The target was a cyclophilin-like fold protein from Gammaproteobacteria, and the binder was a nanobody (VHH).

Target sequence: MYNIRITIGDRVVSACLEDSAATRDFMAQLPLNLDLEDYSATEKIAYLPHKLATDGAPSGINPEVGDVTYYAPWGNLALFYRDFGYSSGLVRLGRITGGLEHLGYRGSKLVKIERVPGN

Starting nanobody: EVQLVESGGGVVQPGRSLRLSCAASGFTDTNYLLHWVRQAPGKGLEWIGNIMQGGKTNYNPSLKSLVTISRDDSTNTLYLQMNSLRAEDTAIYYCAKAKGFAAGPDDPESFDYWGKGTLVTVSS

Predicted starting complex, target first:
Amino acid sequence: MYNIRITIGDRVVSACLEDSAATRDFMAQLPLNLDLEDYSATEKIAYLPHKLATDGAPSGINPEVGDVTYYAPWGNLALFYRDFGYSSGLVRLGRITGGLEHLGYRGSKLVKIERVPGN
Amino acid sequence: EVQLVESGGGVVQPGRSLRLSCAASGFTDTNYLLHWVRQAPGKGLEWIGNIMQGGKTNYNPSLKSLVTISRDDSTNTLYLQMNSLRAEDTAIYYCAKAKGFAAGPDDPESFDYWGKGTLVTVSS
Repeated sequence: MYNIRITIGDRVVSACLEDSAATRDFMAQLPLNLDLEDYSATEKIAYLPHKLATDGAPSGINPEVGDVTYYAPWGNLALFYRDFGYSSGLVRLGRITGGLEHLGYRGSKLVKIERVPGN
Repeated sequence: EVQLVESGGGVVQPGRSLRLSCAASGFTDTNYLLHWVRQAPGKGLEWIGNIMQGGKTNYNPSLKSLVTISRDDSTNTLYLQMNSLRAEDTAIYYCAKAKGFAAGPDDPESFDYWGKGTLVTVSS
């Protein structure tokens, strides 16, 4: 289990990630400063500097509200704050544990993503 | 209202090149992902590719050597350059907007807005 913090201005979104090849590769890239953009009022997306290994992941998932995911075909992080249909190539990394309401903004904001040590 | 208008189709001889345009208007969001998709007579939809923010392109591997996608942000226009056209490239070419960033390009339900299409006929 890995804990991360996404800082958006003076607001914080917390998430807990499962241990996997993808999450280990993601954690190795932190801390990151990324443009976190809205797409279709459903998800926030940010491009990662390096692609994640997806070995052992299912071929796709149905994302749920609060999912922290990685879309392998484009190499982006996707944070879902509304339901979306089945997506082939989508890999669940974990779930948002707090501050989901801070993802309701439109447009793009610069965010910092960092590991939260020990808990 | 959202509109996608393709243009540049027509009759072209084999071996020639053709550039298609897709003019996008009416989007309230600034971030929308557009794809090129085609449908040959009697066939299903075939994904061609897209171009993402920052200029990164993704292509159908079977078409990658034949096509180039570009975008002019100042005019909200998406382009498809096709080279060395063959008779099997005869199709209606569509511009389509993805429902979500994580929408698979091989599923027609991945797109919520479509243009009317532009016909390309490759004939000697």

The site spanned strands and loops, mixing aromatic residues such as Y39, Y47, Y71, W74 and F84 with polar ones such as E37, S40 and E43. Numbering runs sequentially along each chain, not by an antibody scheme. Every structure, and every verdict on whether a change helped or hurt binding, was computed rather than measured.

## Mutant 1: N58L+F101I+A102I

My read on N58L+F101I+A102I was a predicted loss in affinity against the starting design. Framework N58 had rested on target W74. In CDR3, F101 had nestled among target Y39, I45, Y47, W74 and N76, while A102 lay against Y71. The mutant could not be placed reliably, and no single change could be blamed. The start remained the current lead.

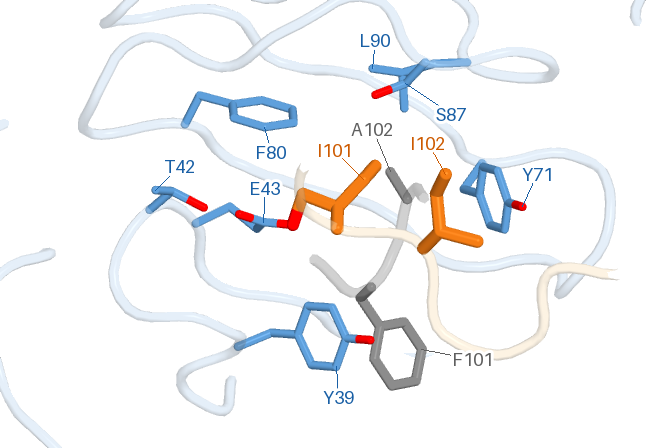
F101I+A102I near target Y39, E43, Y71 and S87, with old side chains gray, new ones orange and target residues blue. The close-ups each come from a single predicted structure, whose polar contacts are dashed; the text counts only contacts that most of the models share.

## Mutant 2: Y32F

For engagement of the target, the computed outcome of Y32F was a loss. Y32, in CDR1, had only grazed target Y39, so its contacts did not explain why removing the hydroxyl left the binding mode uncertain. The tyrosine stayed.

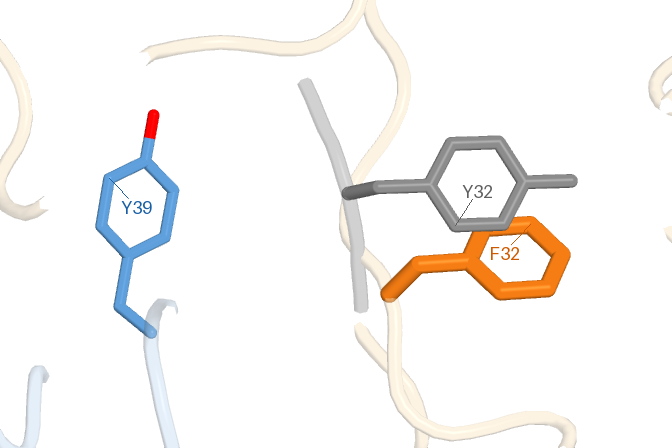
Y32F beside target Y39.

## Mutant 3: A103G

A103G rendered the modelled binder less sticky and was dropped. The backbone of CDR3 A103 had hydrogen-bonded to target Y71. Glycine could in principle do the same, but no dependable complex emerged, perhaps because the loop became too flexible there.

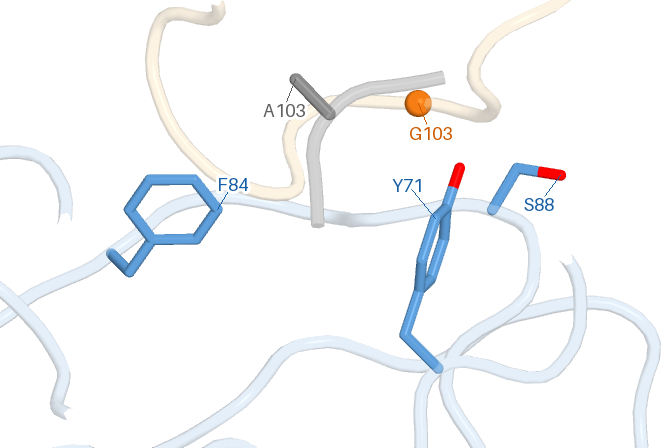
A103G with target Y71, F84 and S88.

## Mutant 4: G100S

G100S, applied to the starting design, yielded a binder predicted to be tighter. G100 in CDR3 had merely brushed target Y39, E43 and F84. Serine hydrogen-bonded to E43 and leaned on F84, as suits a small hydroxyl side chain between an acid and a ring. That apparently outweighed losing the bond from binder N31 to the target's D38 backbone. This became the current lead.

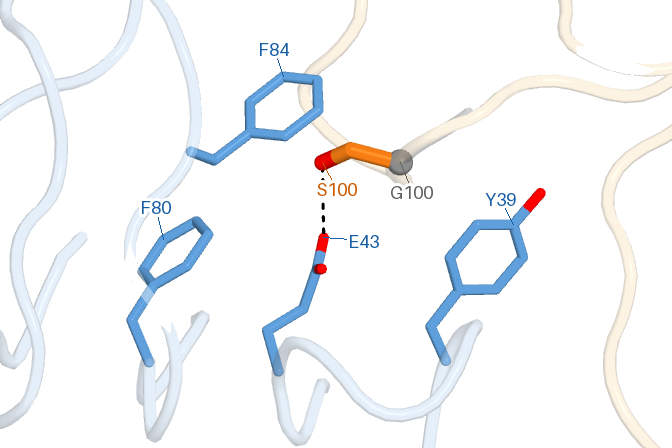
G100S among target Y39, E43, F80 and F84.

## Mutant 5: D29Y+N31Q+P105E

With D29Y+N31Q+P105E introduced, binding was expected to weaken sharply. In CDR1, D29 had formed a salt bridge with target R106, and N31 a hydrogen bond with E37. CDR3 P105 had sat against target W74. Removing the charge pair, lengthening the amide or putting an acid beside the indole could each have hurt, but there was no trustworthy structure to consult. All were discarded.

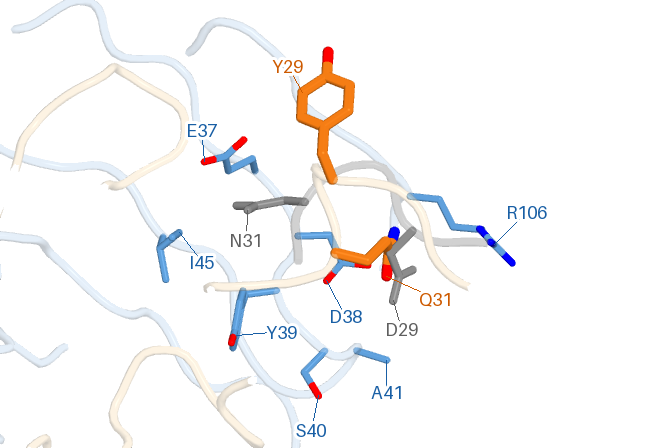
D29Y+N31Q near target E37, D38, Y39 and R106.

## Mutant 6: A103F

I read A103F as a large drop in predicted affinity. In the current lead, A103 lay against target F84, and with phenylalanine the nanobody found no convincing position. Since glycine had also fared worse, I inferred that alanine, which stayed, offered some restraint without excess bulk.

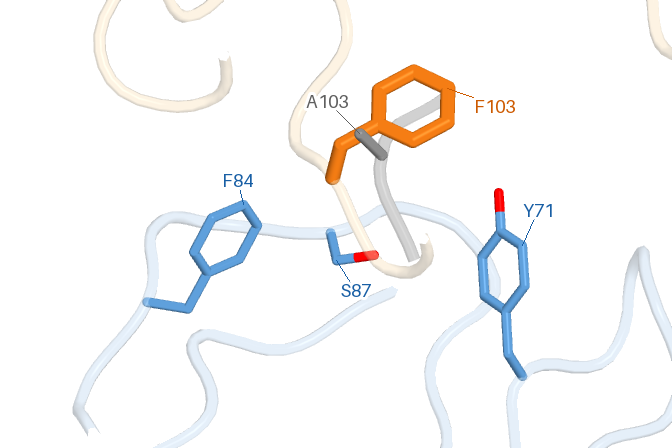
A103F with target Y71, F84 and S87.

## Mutant 7: K99G

The modelled outcome of K99G was improved engagement, making it the current lead. CDR3 K99 had contacted target F84 and bonded through its backbone to S40; glycine bonded to T42 instead. Binder G104 and D107 gained hydrogen bonds to target Y71 and S88 respectively, while binder L33 lost its bond to Y39. Glycine may have let the loop settle differently.

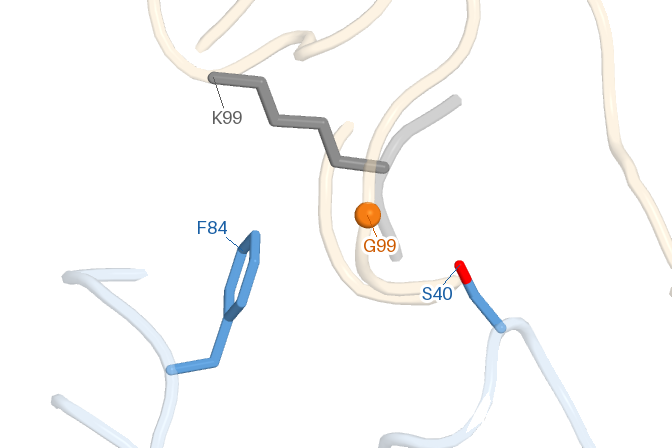
K99G beside target S40 and F84.

## Mutant 8: A98G

A98G left the binder far less sticky in the prediction and was rejected. A98, early in CDR3, had made a backbone hydrogen bond to target Y39. The mutant's placement was unresolved; I suspected that consecutive glycines at 98 and 99 made this anchor too slack.

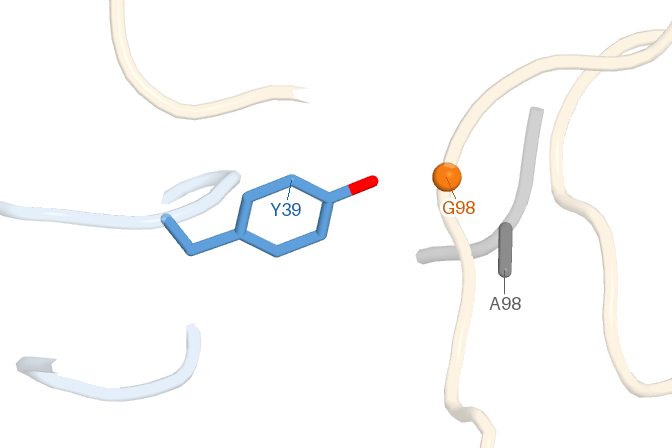
A98G laid onto the earlier design's pose, beside target Y39.

## Mutant 9: F101I

F101I on its own yielded a much looser binder, as computed. F101 had filled the largely aromatic patch around target Y39, Y47 and W74, with its backbone bonded to E43 and W74. Isoleucine gave no credible complex, probably because a smaller, branched side chain cannot replace a flat ring there. Phenylalanine was retained.

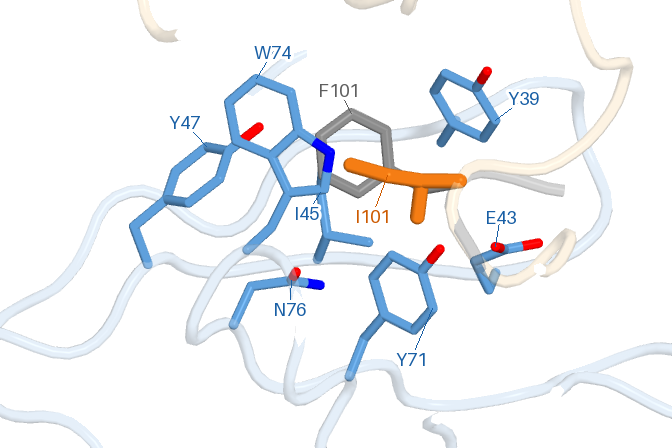
F101I among target Y39, I45, Y47, W74 and N76.

## Mutant 10: G54I

Once G54I was introduced, binding was predicted to improve. G54 in CDR2 had made no lasting contact, whereas isoleucine reached target Y47, plausibly adding hydrophobic burial. Hydrogen bonds also appeared from binder L33, A102 and D106 to target Y39, E43 and S88 respectively. This became the current lead.

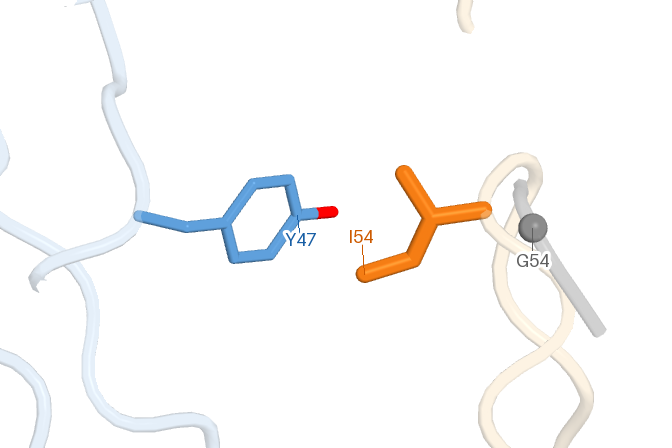
G54I beside target Y47.

## Mutant 11: N31L+G99T+S110M

My read on N31L+G99T+S110M was a steep loss of computed affinity. Binder N31 had hydrogen-bonded to target E37 and the G99 backbone to target T42, while CDR3 S110 skimmed F84. Leucine cannot form that side-chain bond, and threonine restricts the backbone, but without a reliable model these remained guesses. The current lead stood.

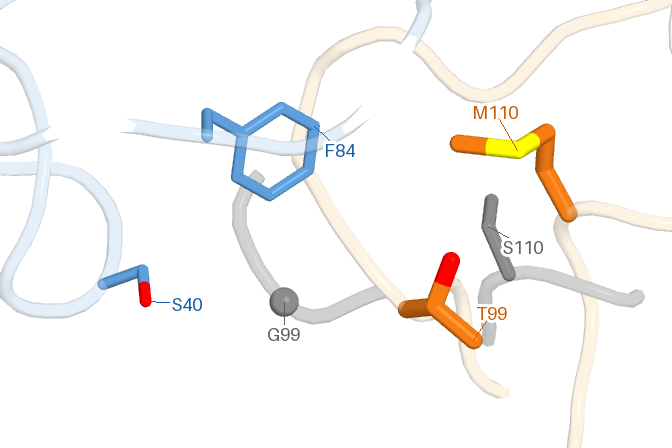
G99T+S110M near target S40 and F84.

## Mutant 12: D107N

The predicted result of D107N was a loss of engagement, so it was set aside. D107 in CDR3 had bonded to the backbone of target S88; asparagine bonded to S87 instead. Binder A102 lost its bond to target E43, and binder P105 its contact with P73, suggesting that the effect spread along the loop.

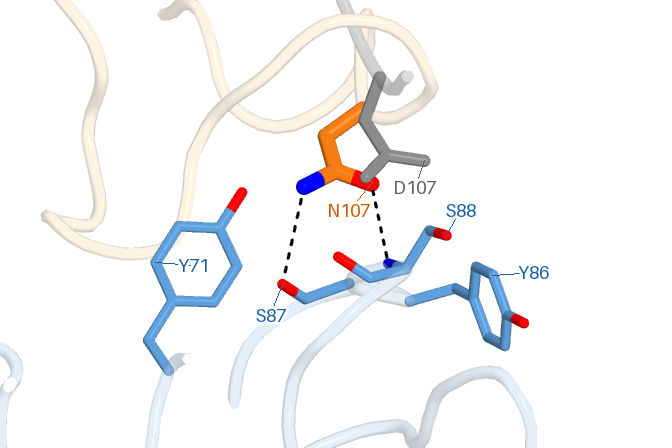
D107N with target Y71, Y86, S87 and S88.

## Mutant 13: N58H+D107N+S110Y

N58H+D107N+S110Y made the modelled binder stickier and became the current lead. Binder H58 lay on target W74 as asparagine had, while N107 gave up the bond to S88. Y110 covered target F84 and G85, where serine had hardly reached. Binder A102 and G104 lost backbone bonds, and P105 left target P73. The tyrosine's broad surface seemed the likeliest source of the gain, though no mutant isolated it.

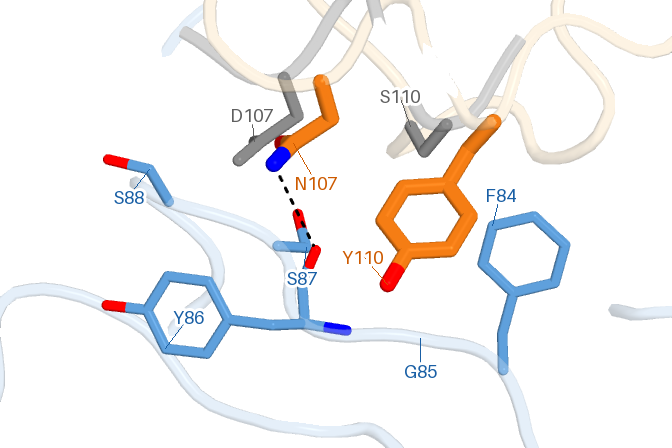
D107N+S110Y along target F84, G85, Y86, S87 and S88.

## Mutant 14: G99R+F101P+G104R

Applied to the current lead, G99R+F101P+G104R gave a binder expected to be far looser, and it was discarded. Binder G99 had been bonding to target S40, and G104 lay lightly against Y71 and W74. Proline removed both the ring and the backbone NH of F101, and the arginines may have crowded the loop. No well-defined complex was available to separate these effects.

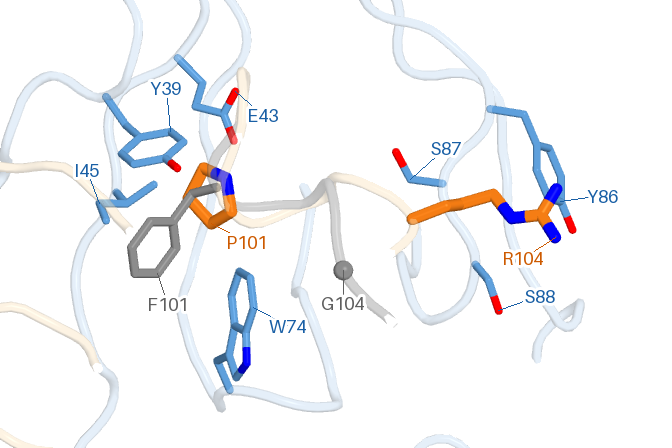
F101P+G104R near target Y39, E43, W74 and S87.

## Mutant 15: N50F

With N50F in place, predicted binding weakened greatly. N50 in CDR2 had scarcely met target W74, and phenylalanine packed against it. Binder N31, A102 and N107 gained hydrogen bonds, but K97 lost its bond to target S40, and S100 and F101 lost theirs to target E43. The added ring seemed to disturb the central polar contacts, and it was not kept.

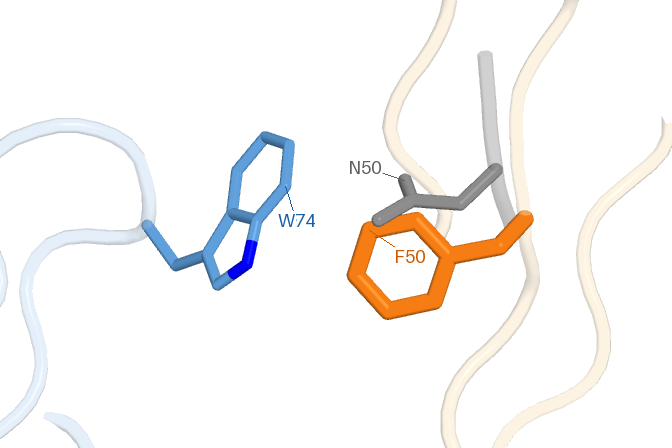
N50F beside target W74.

## Mutant 16: A98K+S100Y+P105E

I read A98K+S100Y+P105E as a heavy loss of modelled affinity. These CDR3 residues had respectively bonded to target Y39, bonded to E43 and rested on W74. The larger replacements may not have fitted, but the mutant's orientation was too uncertain to tell. The current lead held.

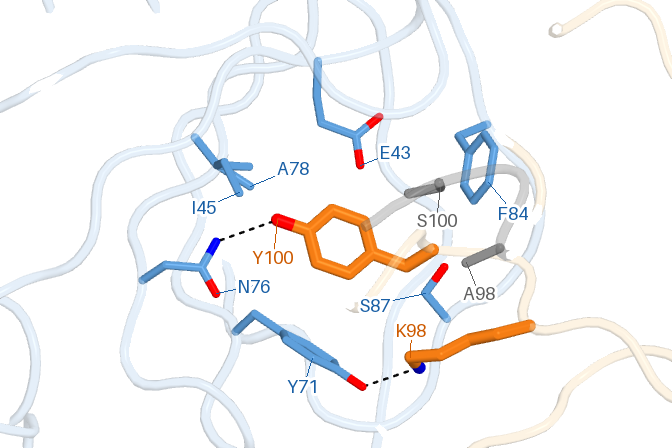
A98K+S100Y near target E43, I45, Y71 and F84.

## Mutant 17: L33V+I54G+H58N

The computed outcome of L33V+I54G+H58N was a large loss of engagement. In CDR1, V33 still touched target Y39 but lacked leucine's backbone bond to it. Reverting binder position 54 removed the contact with target Y47, while N58 stayed on W74. New bonds from binder N31 and G99 apparently did not compensate, and none of these changes was kept.

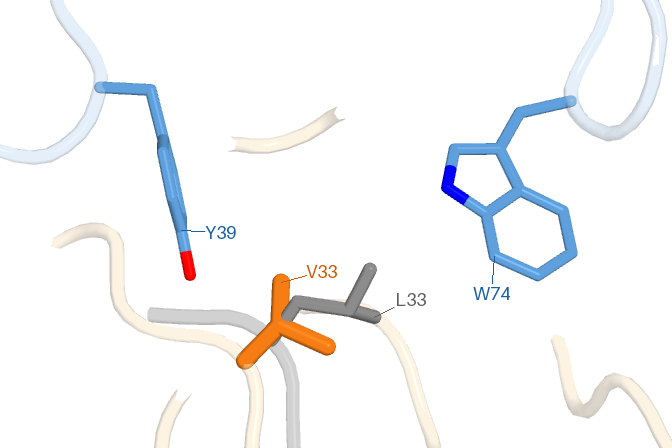
L33V with target Y39 and W74.

## What the predictions favored

The best design was mutant 13, carrying G54I+N58H+K99G+G100S+D107N+S110Y. It was predicted to bind far better than the start, with a confidently modelled interface.

Final nanobody: EVQLVESGGGVVQPGRSLRLSCAASGFTDTNYLLHWVRQAPGKGLEWIGNIMQIGKTHYNPSLKSLVTISRDDSTNTLYLQMNSLRAEDTAIYYCAKAGSFAAGPDNPEYFDYWGKGTLVTVSS

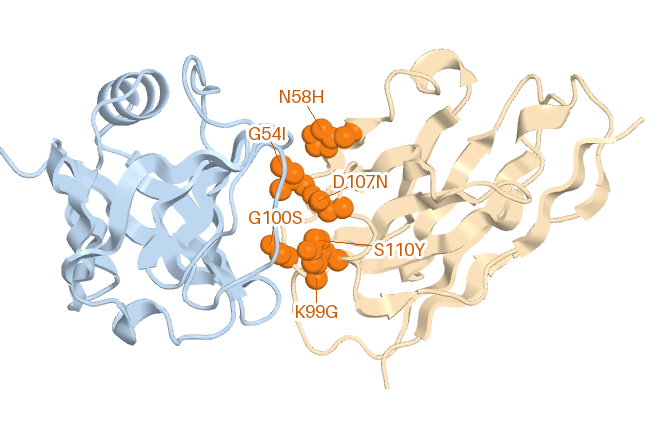
The whole final complex, with the target pale blue, the binder pale orange and side chains that differ from the start as orange spheres.

The predictions favored an interface centred on CDR3, with the ring of F101 seated among target Y39, I45, Y47 and W74. Around it they preferred small binder residues: alanine at 98 and 103, glycine at 99, and serine at 100 to bond with target E43. Farther out, the best design set hydrophobic I54 on target Y47, aromatic Y110 on F84, and W47, M52, H58 and P105 around target W74. It also kept polar links from binder D29, N31, K97 and the L33 backbone to target R106, E37, S40 and Y39 respectively.

The predictions argued against replacing binder F101 or Y32, placing glycine at 98 or 103, putting phenylalanine at 50 or 103, and making D107N alone. Broadly, they favored adding packing at the rim while keeping the neighbours of the central ring small and its hydrogen bonds intact.